Designing a minibinder against V-type H+-transporting ATPase subunit F

The binder covers a surface of V-type H+-transporting ATPase subunit F made of strands, flanking helices and loops, including a helix near the end of the chain. All structures here are predicted, and the binding outcomes are computed from them rather than measured.

The target sequence is: MKMYLISDNIDTLTGMRLAGVEGAVVHKREELKEELDKALADKTIGIILLTEKFGREFPEIIDNVKLERKLPLIVEIPDRHGTGRKPDFITSYVNEAIGLKL

The starting minibinder has 92 residues: PKDELVEFILEEVKSPEDRRQLRRLAYEIFKKIGITPDMMKVFREAVKEVQKGDLKKGLDILFDYAIETGMYEAMGKLAGFLFVLWEVLKNQ

In silico complex, binder last:
């Protein structure tokens, strides 16, 4: 089973490639749709990791995949904004994961 | 049992702030998914692989459990947490 990363951040992709995970960097709705369709067509990909930003900004794309399919497993990972700041991405991820809008 | 798992997860995490935030994340996810003893056992095995530096094997463990049980949403949330743990450990 293979994993595929779709990220808005080149540093995340670089780190994941060192860990042996393939991926792409996308910034626009059309790029996201294209990469997602490619990954969905590849039956060897069982897990898609994607920046949670895409679930927030393009729910019509991401939610439809989750609704229509059992696989691949869609894993939302934290956004990495800012230059090397470490703690705030966890807090933001927690708030999004539990649905709190504080 | 949850407390023991959480302390195991945090065993390799050095930053006090990272430990605090990961602890909060773990309990919120465990609550949201209604974590069961079987899920905790599986997640513990996935965490062991991430502590060794093997994110892919850790995620594969959760994937297999999702296939076996149909618990896709729960394993997706645990996989998201596993990724965050791996990133924290890698950057220490």
């Amino acid at each position: 089973m293979k994993m595929y990363l779709i990220s808005d951040n080149i540093d995340t992709l670089t780190g994941m490639r060192l860990a042996g995970v393939e991926g792409a960097v996308v910034h626009k709705r059309e790029e996201l749709k294209e990469e997602l369709d490619k990954a969905l067509a590849d039956k060897t990909i069982g897990i898609i990791l994607l920046t949670e930003k895409f679930g927030r900004e393009f729910p019509e794309i991401i939610d439809n995949v989750k609704l229509e399919r059992k696989l691949p497993l869609i894993v939302e990972i934290p956004d990495r904004h800012g230059t090397g700041r470490k703690p705030d991405f966890i807090t933001s991820y927690v708030n999004e994961a539990i649905g709190l809008k504080l | 049992p949850k407390d023991e798992l959480v302390e195991f997860i945090l065993e390799e995490v050095k930053s006090p702030e990272d430990r605090r935030q990961l602890r909060r994340l773990a309990y919120e996810i465990f609550k949201k998914i209604g974590i069961t003893p079987d899920m905790m056992k599986v997640f513990r095995e996935a965490v062991k692989e991430v502590q060794k530096g093997d994110l892919k094997k850790g995620l594969d463990i959760l994937f297999d459990y999702a296939i076996e049980t149909g618990m896709y949403e729960a394993m997706g949330k645990l996989a998201g947490f596993l990724f965050v743990l791996w990133e924290v450990l890698k950057n220490q």

It meets the target through its second, fourth and fifth helices. Each candidate is made from, and compared with, the parent sequence, meaning the best design so far.

Is the Phe63 to Asp candidate predicted to bind more tightly than the parent sequence? No, far less tightly. On the binder's fourth helix, Phe63 rests against target Met1, Gly46, Ile47 and Leu71. With Asp, the binder cannot be placed reliably, probably because a short, charged side chain suits this nonpolar patch poorly. Phe63 stays.

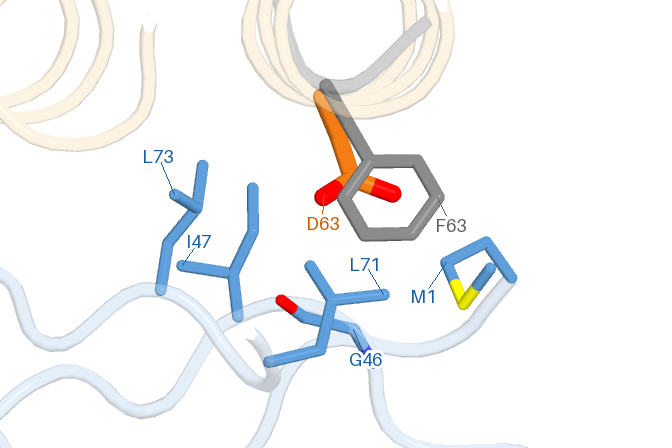
Phe63 to Asp is shown with the old side chain in gray, the new one in orange, and target Met1, Gly46, Ile47, Leu71 and Leu73 in blue. Only one of the repeated predictions is pictured each time, with dashes for its possible hydrogen bonds; the description keeps to bonds found in a majority of the models.

Does Lys56 to Leu make a better, worse or equivalent binder? An equivalent one, by prediction. Lys56, on the binder's fourth helix, touches target Met3, Gly20 and Val21 and hydrogen bonds to the Gly20 backbone. Leu keeps only the Met3 and Val21 contacts, suggesting that the charge and hydrogen bond are dispensable. The mutation is not kept.

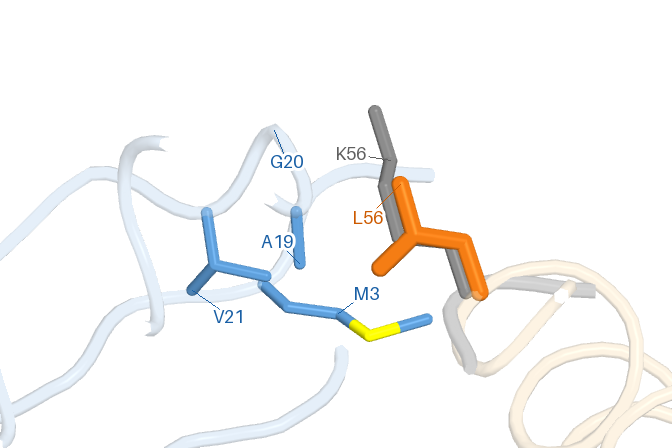
Lys56 to Leu is shown with target Met3, Gly20 and Val21.

How does Leu55 to Lys affect the predicted favorability of binding? It goes down sharply. Leu55, also on the binder's fourth helix, lies against target Met16. The candidate yields no dependable complex, plausibly because a charge disrupts this hydrophobic pairing. Leu55 remains.

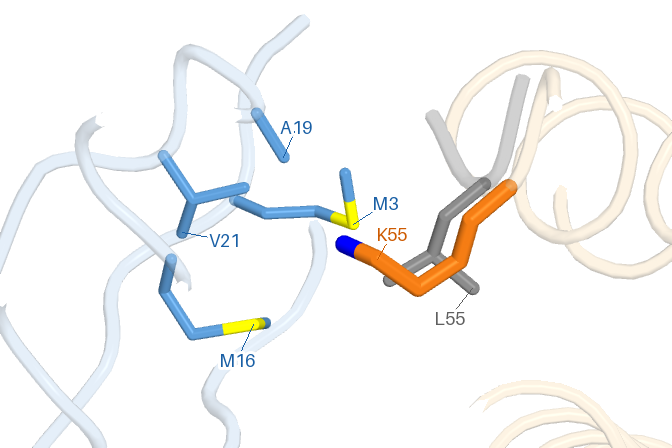
Leu55 to Lys is shown with target Met3, Met16, Ala19 and Val21.

Is predicted binding up, down or flat with Lys32 to Met plus Trp86 to Leu? Down. Binder Lys32, on the second helix, touches target Ile98, while binder Trp86, on the fifth, covers target Met16 and Ala19. The candidate's placement is too uncertain to show new contacts, and this comparison cannot separate the mutations. Both are dropped.

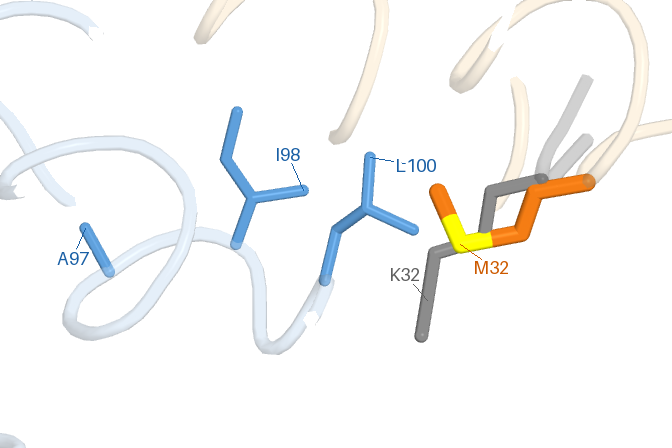
Lys32 to Met is shown with target Ala97, Ile98 and Leu100.

Does Asp60 to Glu leave predicted binding intact? Yes, and it improves it greatly. Asp60, on the binder's fourth helix, hardly reaches target Met1 and Met3, whereas Glu settles against both. Its extra methylene seems to supply the reach without altering the charge. Although binder Phe63 loses contact with target Leu71, this candidate becomes the parent sequence.

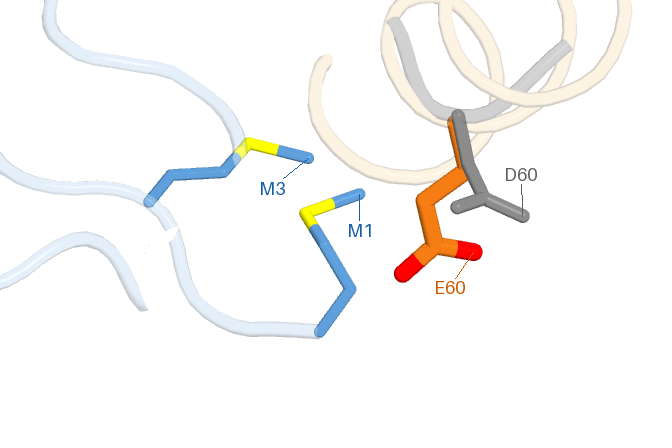
Asp60 to Glu is shown with target Met1 and Met3.

Is binding expected to get worse or better with Glu60 to Ala plus Ala79 to Lys? Much worse, most likely. The pair removes the glutamate lying on target Met1 and Met3 and puts a long, charged side chain where the binder's fifth helix meets target Val75. Either could explain why no convincing complex emerges, and neither is retained.

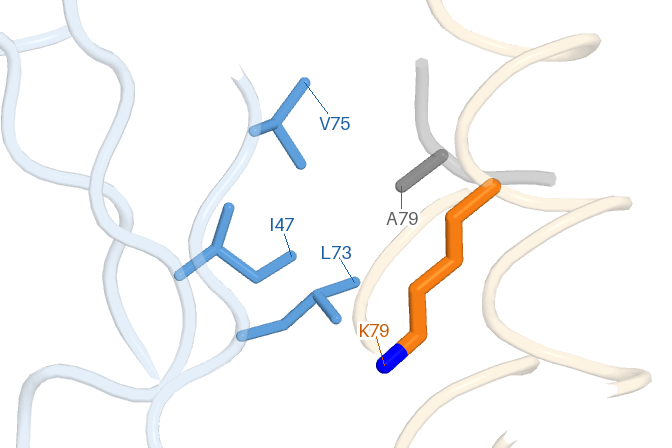
Ala79 to Lys is shown with target Ile47, Leu73 and Val75.

Is the Lys56 to Phe candidate predicted to bind more tightly than the parent sequence? No, less tightly. Phe keeps target Met3 but gives up Gly20 and Val21. Since the tolerated Leu keeps the Val21 contact, a rigid ring may simply fit less well. Despite some new contacts elsewhere, binder Asp18 loses its salt bridge to target Arg85, and binder Trp86 parts from target Ala19. Lys56 stays.

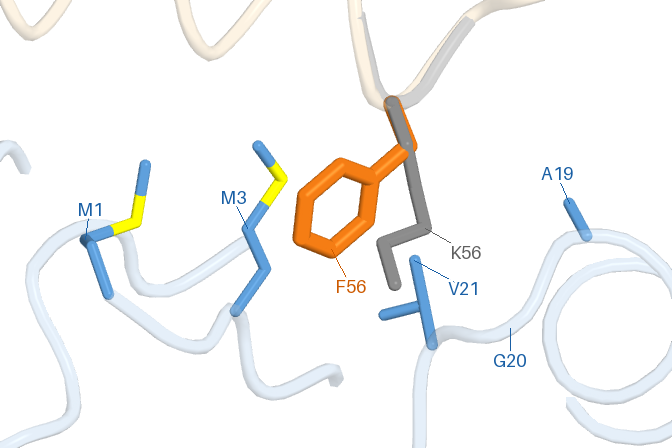
Lys56 to Phe is shown with target Met3, Ala19, Gly20 and Val21.

Does Asp18 to Glu plus Phe83 to Tyr make a better, worse or equivalent binder? A far better one, by prediction. On the binder's second helix, position 18 trades a salt bridge with target Arg85 for contact with target Ile90, and nearby binder Gln21 gains a hydrogen bond to the backbone of target Pro87. On the fifth helix, Tyr83 touches target Met16, Ile77 and Pro78, just as Phe does. Neither mutation can be credited alone, and both are carried forward.

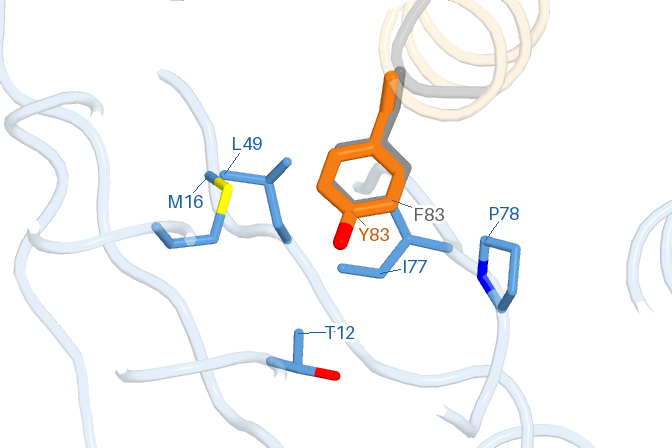
Phe83 to Tyr is shown with target Thr12, Met16, Leu49, Ile77 and Pro78.

How does Gly76 to Ser affect the computed favorability of binding? It goes up. On the binder's fifth helix, Gly only grazes target Ile74 and Val75, and Ser grazes these and Leu73, so local contacts do not explain the gain. Ser may steady the helix, being less flexible than Gly. Elsewhere, binder Arg24 gains a hydrogen bond to target Asn95, and binder Lys32 meets target Ile98. Ser76 joins the parent sequence.

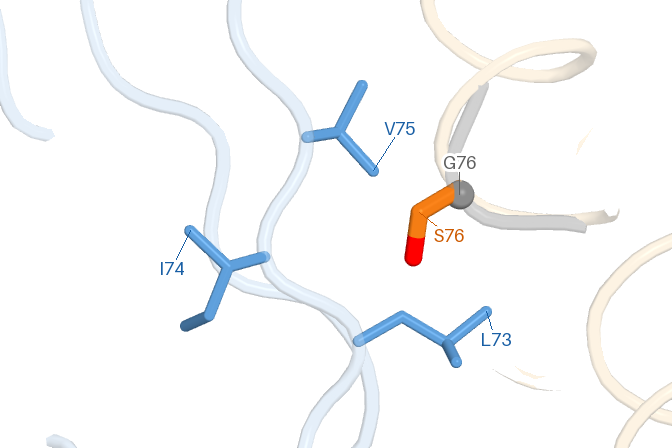
Gly76 to Ser is shown with target Leu73, Ile74 and Val75.

Is modelled binding up, down or flat with Phe63 to Ile? Down, by a lot. Both side chains touch target Met1, Gly46, Ile47 and Leu73, but the smaller, branched Ile may fill the patch less well. Binder Ala66 loses target Leu73 and binder Arg24 loses target Val94 and Asn95, although binder Ser76 gains a hydrogen bond to the backbone of target Ile74. Phe63 is retained.

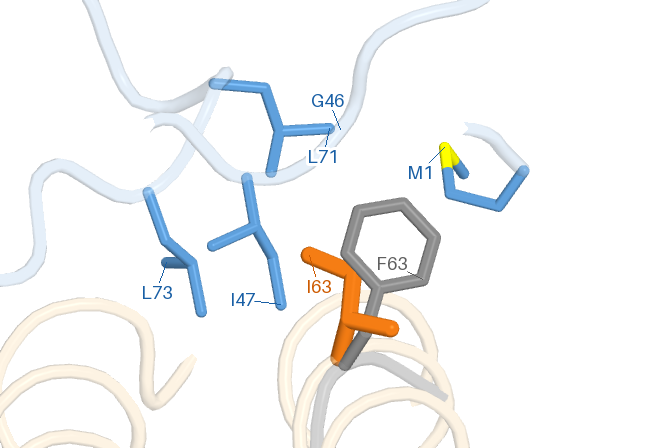
Phe63 to Ile is shown with target Met1, Gly46, Ile47 and Leu73.

Does Glu18 to Trp leave predicted binding intact? Yes, essentially untouched. In the current parent sequence, Glu18 touches target Ile90 and forms a salt bridge with target Arg85. Trp leans on target Pro87 instead, so one contact may compensate for the others. Glu18 stays.

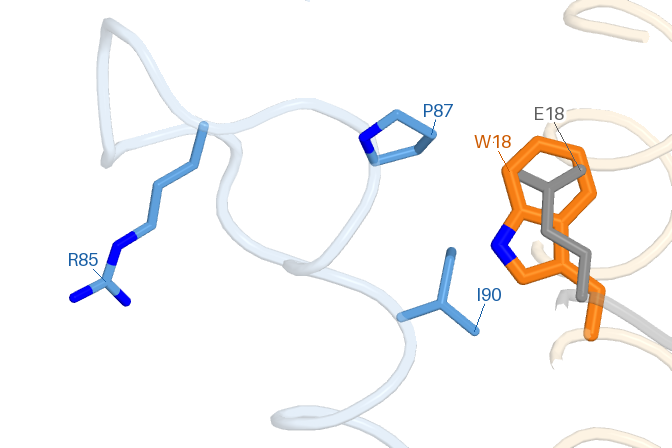
Glu18 to Trp is shown with target Arg85, Pro87 and Ile90.

Is binding expected to get worse or better with Lys32 to Met alone? Most likely neither. The contact shifts from target Ile98 to its neighbor Ala97, and the mutation is not kept. This points to Trp86 to Leu as the probable culprit in the earlier pair, though the parent sequence has since changed.

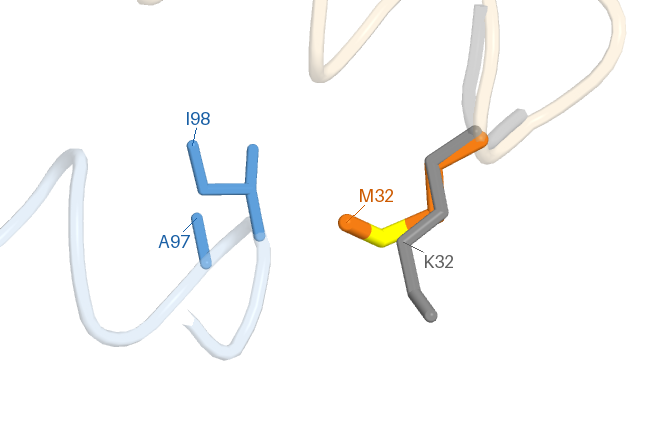
Lys32 to Met is shown with target Ala97 and Ile98.

Is the Val88 to Gln candidate predicted to bind more tightly than the parent sequence? No, about as tightly. Val88, on the binder's fifth helix, only brushes target Arg85, Phe89 and Ile90, and Gln brushes just Arg85. Such a peripheral position apparently accepts a polar side chain. The parent sequence stands.

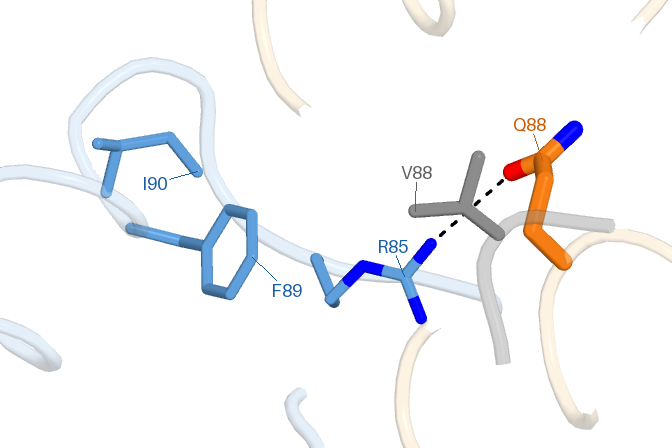
Val88 to Gln is shown with target Arg85, Phe89 and Ile90.

Does Tyr72 to Ile plus Tyr83 to Phe make a better, worse or equivalent binder? A worse one, by prediction. Tyr72, on the binder's fifth helix, spans target Lys70, Leu71 and Leu73, whereas Ile misses Leu71. Binder Phe83 keeps target Met16, Ile77 and Pro78. The cost could come from the lost ring at 72, the lost hydroxyl at 83, or both. Both tyrosines remain.

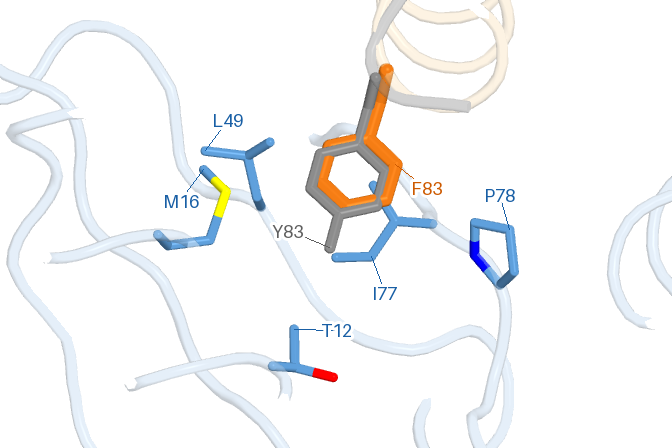
Tyr83 to Phe is shown with target Thr12, Met16, Leu49, Ile77 and Pro78.

How does Arg24 to Ala affect the predicted favorability of binding? It is essentially unaffected. Arg24, on the binder's second helix, lies against target Val94 and hydrogen bonds to target Asn95, while Ala makes no lasting contact. That bond may be worth little because water competes for it. Arg24 stays.

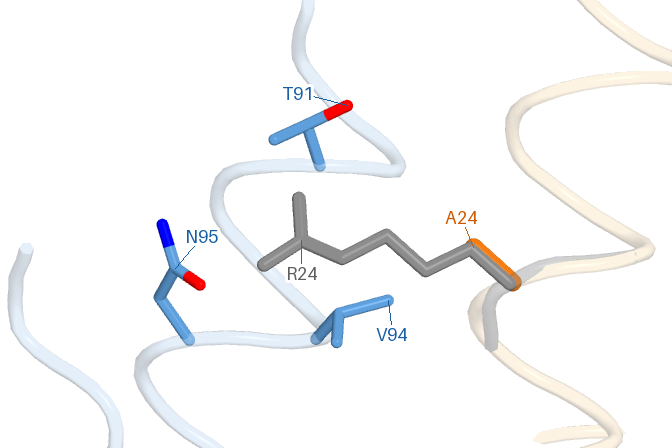
Arg24 to Ala is shown with target Thr91, Val94 and Asn95.

Is computed binding up, down or flat with Glu87 to Asp? Flat. Glu87, on the binder's fifth helix, forms a salt bridge with target Arg80, and the shorter Asp pairs with target Arg85 instead. Either partner seems to serve, and Glu87 is kept.

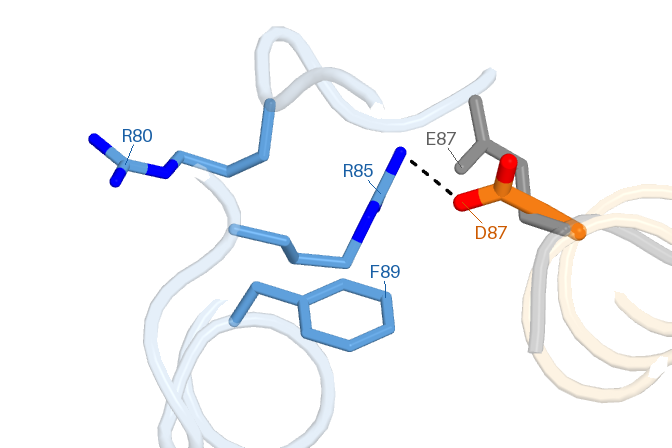
Glu87 to Asp is shown with target Arg80, Arg85 and Phe89.

The best design carries Asp18 to Glu, Asp60 to Glu, Gly76 to Ser and Phe83 to Tyr. Its interface is modelled with confidence, and it is predicted to bind far better than the start.

Its sequence is: PKDELVEFILEEVKSPEERRQLRRLAYEIFKKIGITPDMMKVFREAVKEVQKGDLKKGLEILFDYAIETGMYEAMSKLAGFLYVLWEVLKNQ

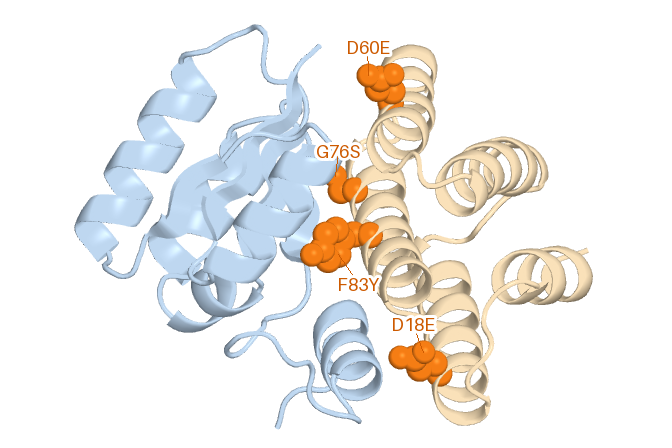
The final complex shows the target in pale blue, the binder in pale orange, and the side chains that differ from the start as orange spheres.

Against this target, the predictions favor close nonpolar packing from the binder's fourth and fifth helices. The clearest preferences are aromatic Phe63 over target Met1, Gly46, Ile47 and Leu73, hydrophobic Leu55 against target Met16, and Glu60, long enough to reach target Met1 and Met3. They also favor Ser over Gly at binder position 76. Binder Tyr72, small Ala79, Trp86 and the combination of Glu18 with Tyr83 are worth keeping, though their support comes from paired mutations.

Binder positions 18, 24, 32, 56, 87 and 88 each tolerate a substitution, suggesting that their particular hydrogen bonds, salt bridges and peripheral contacts matter less. The predictions argue against a charge at binder position 55 or 63, an aromatic ring at 56, and replacing the ring at 63 even with hydrophobic Ile.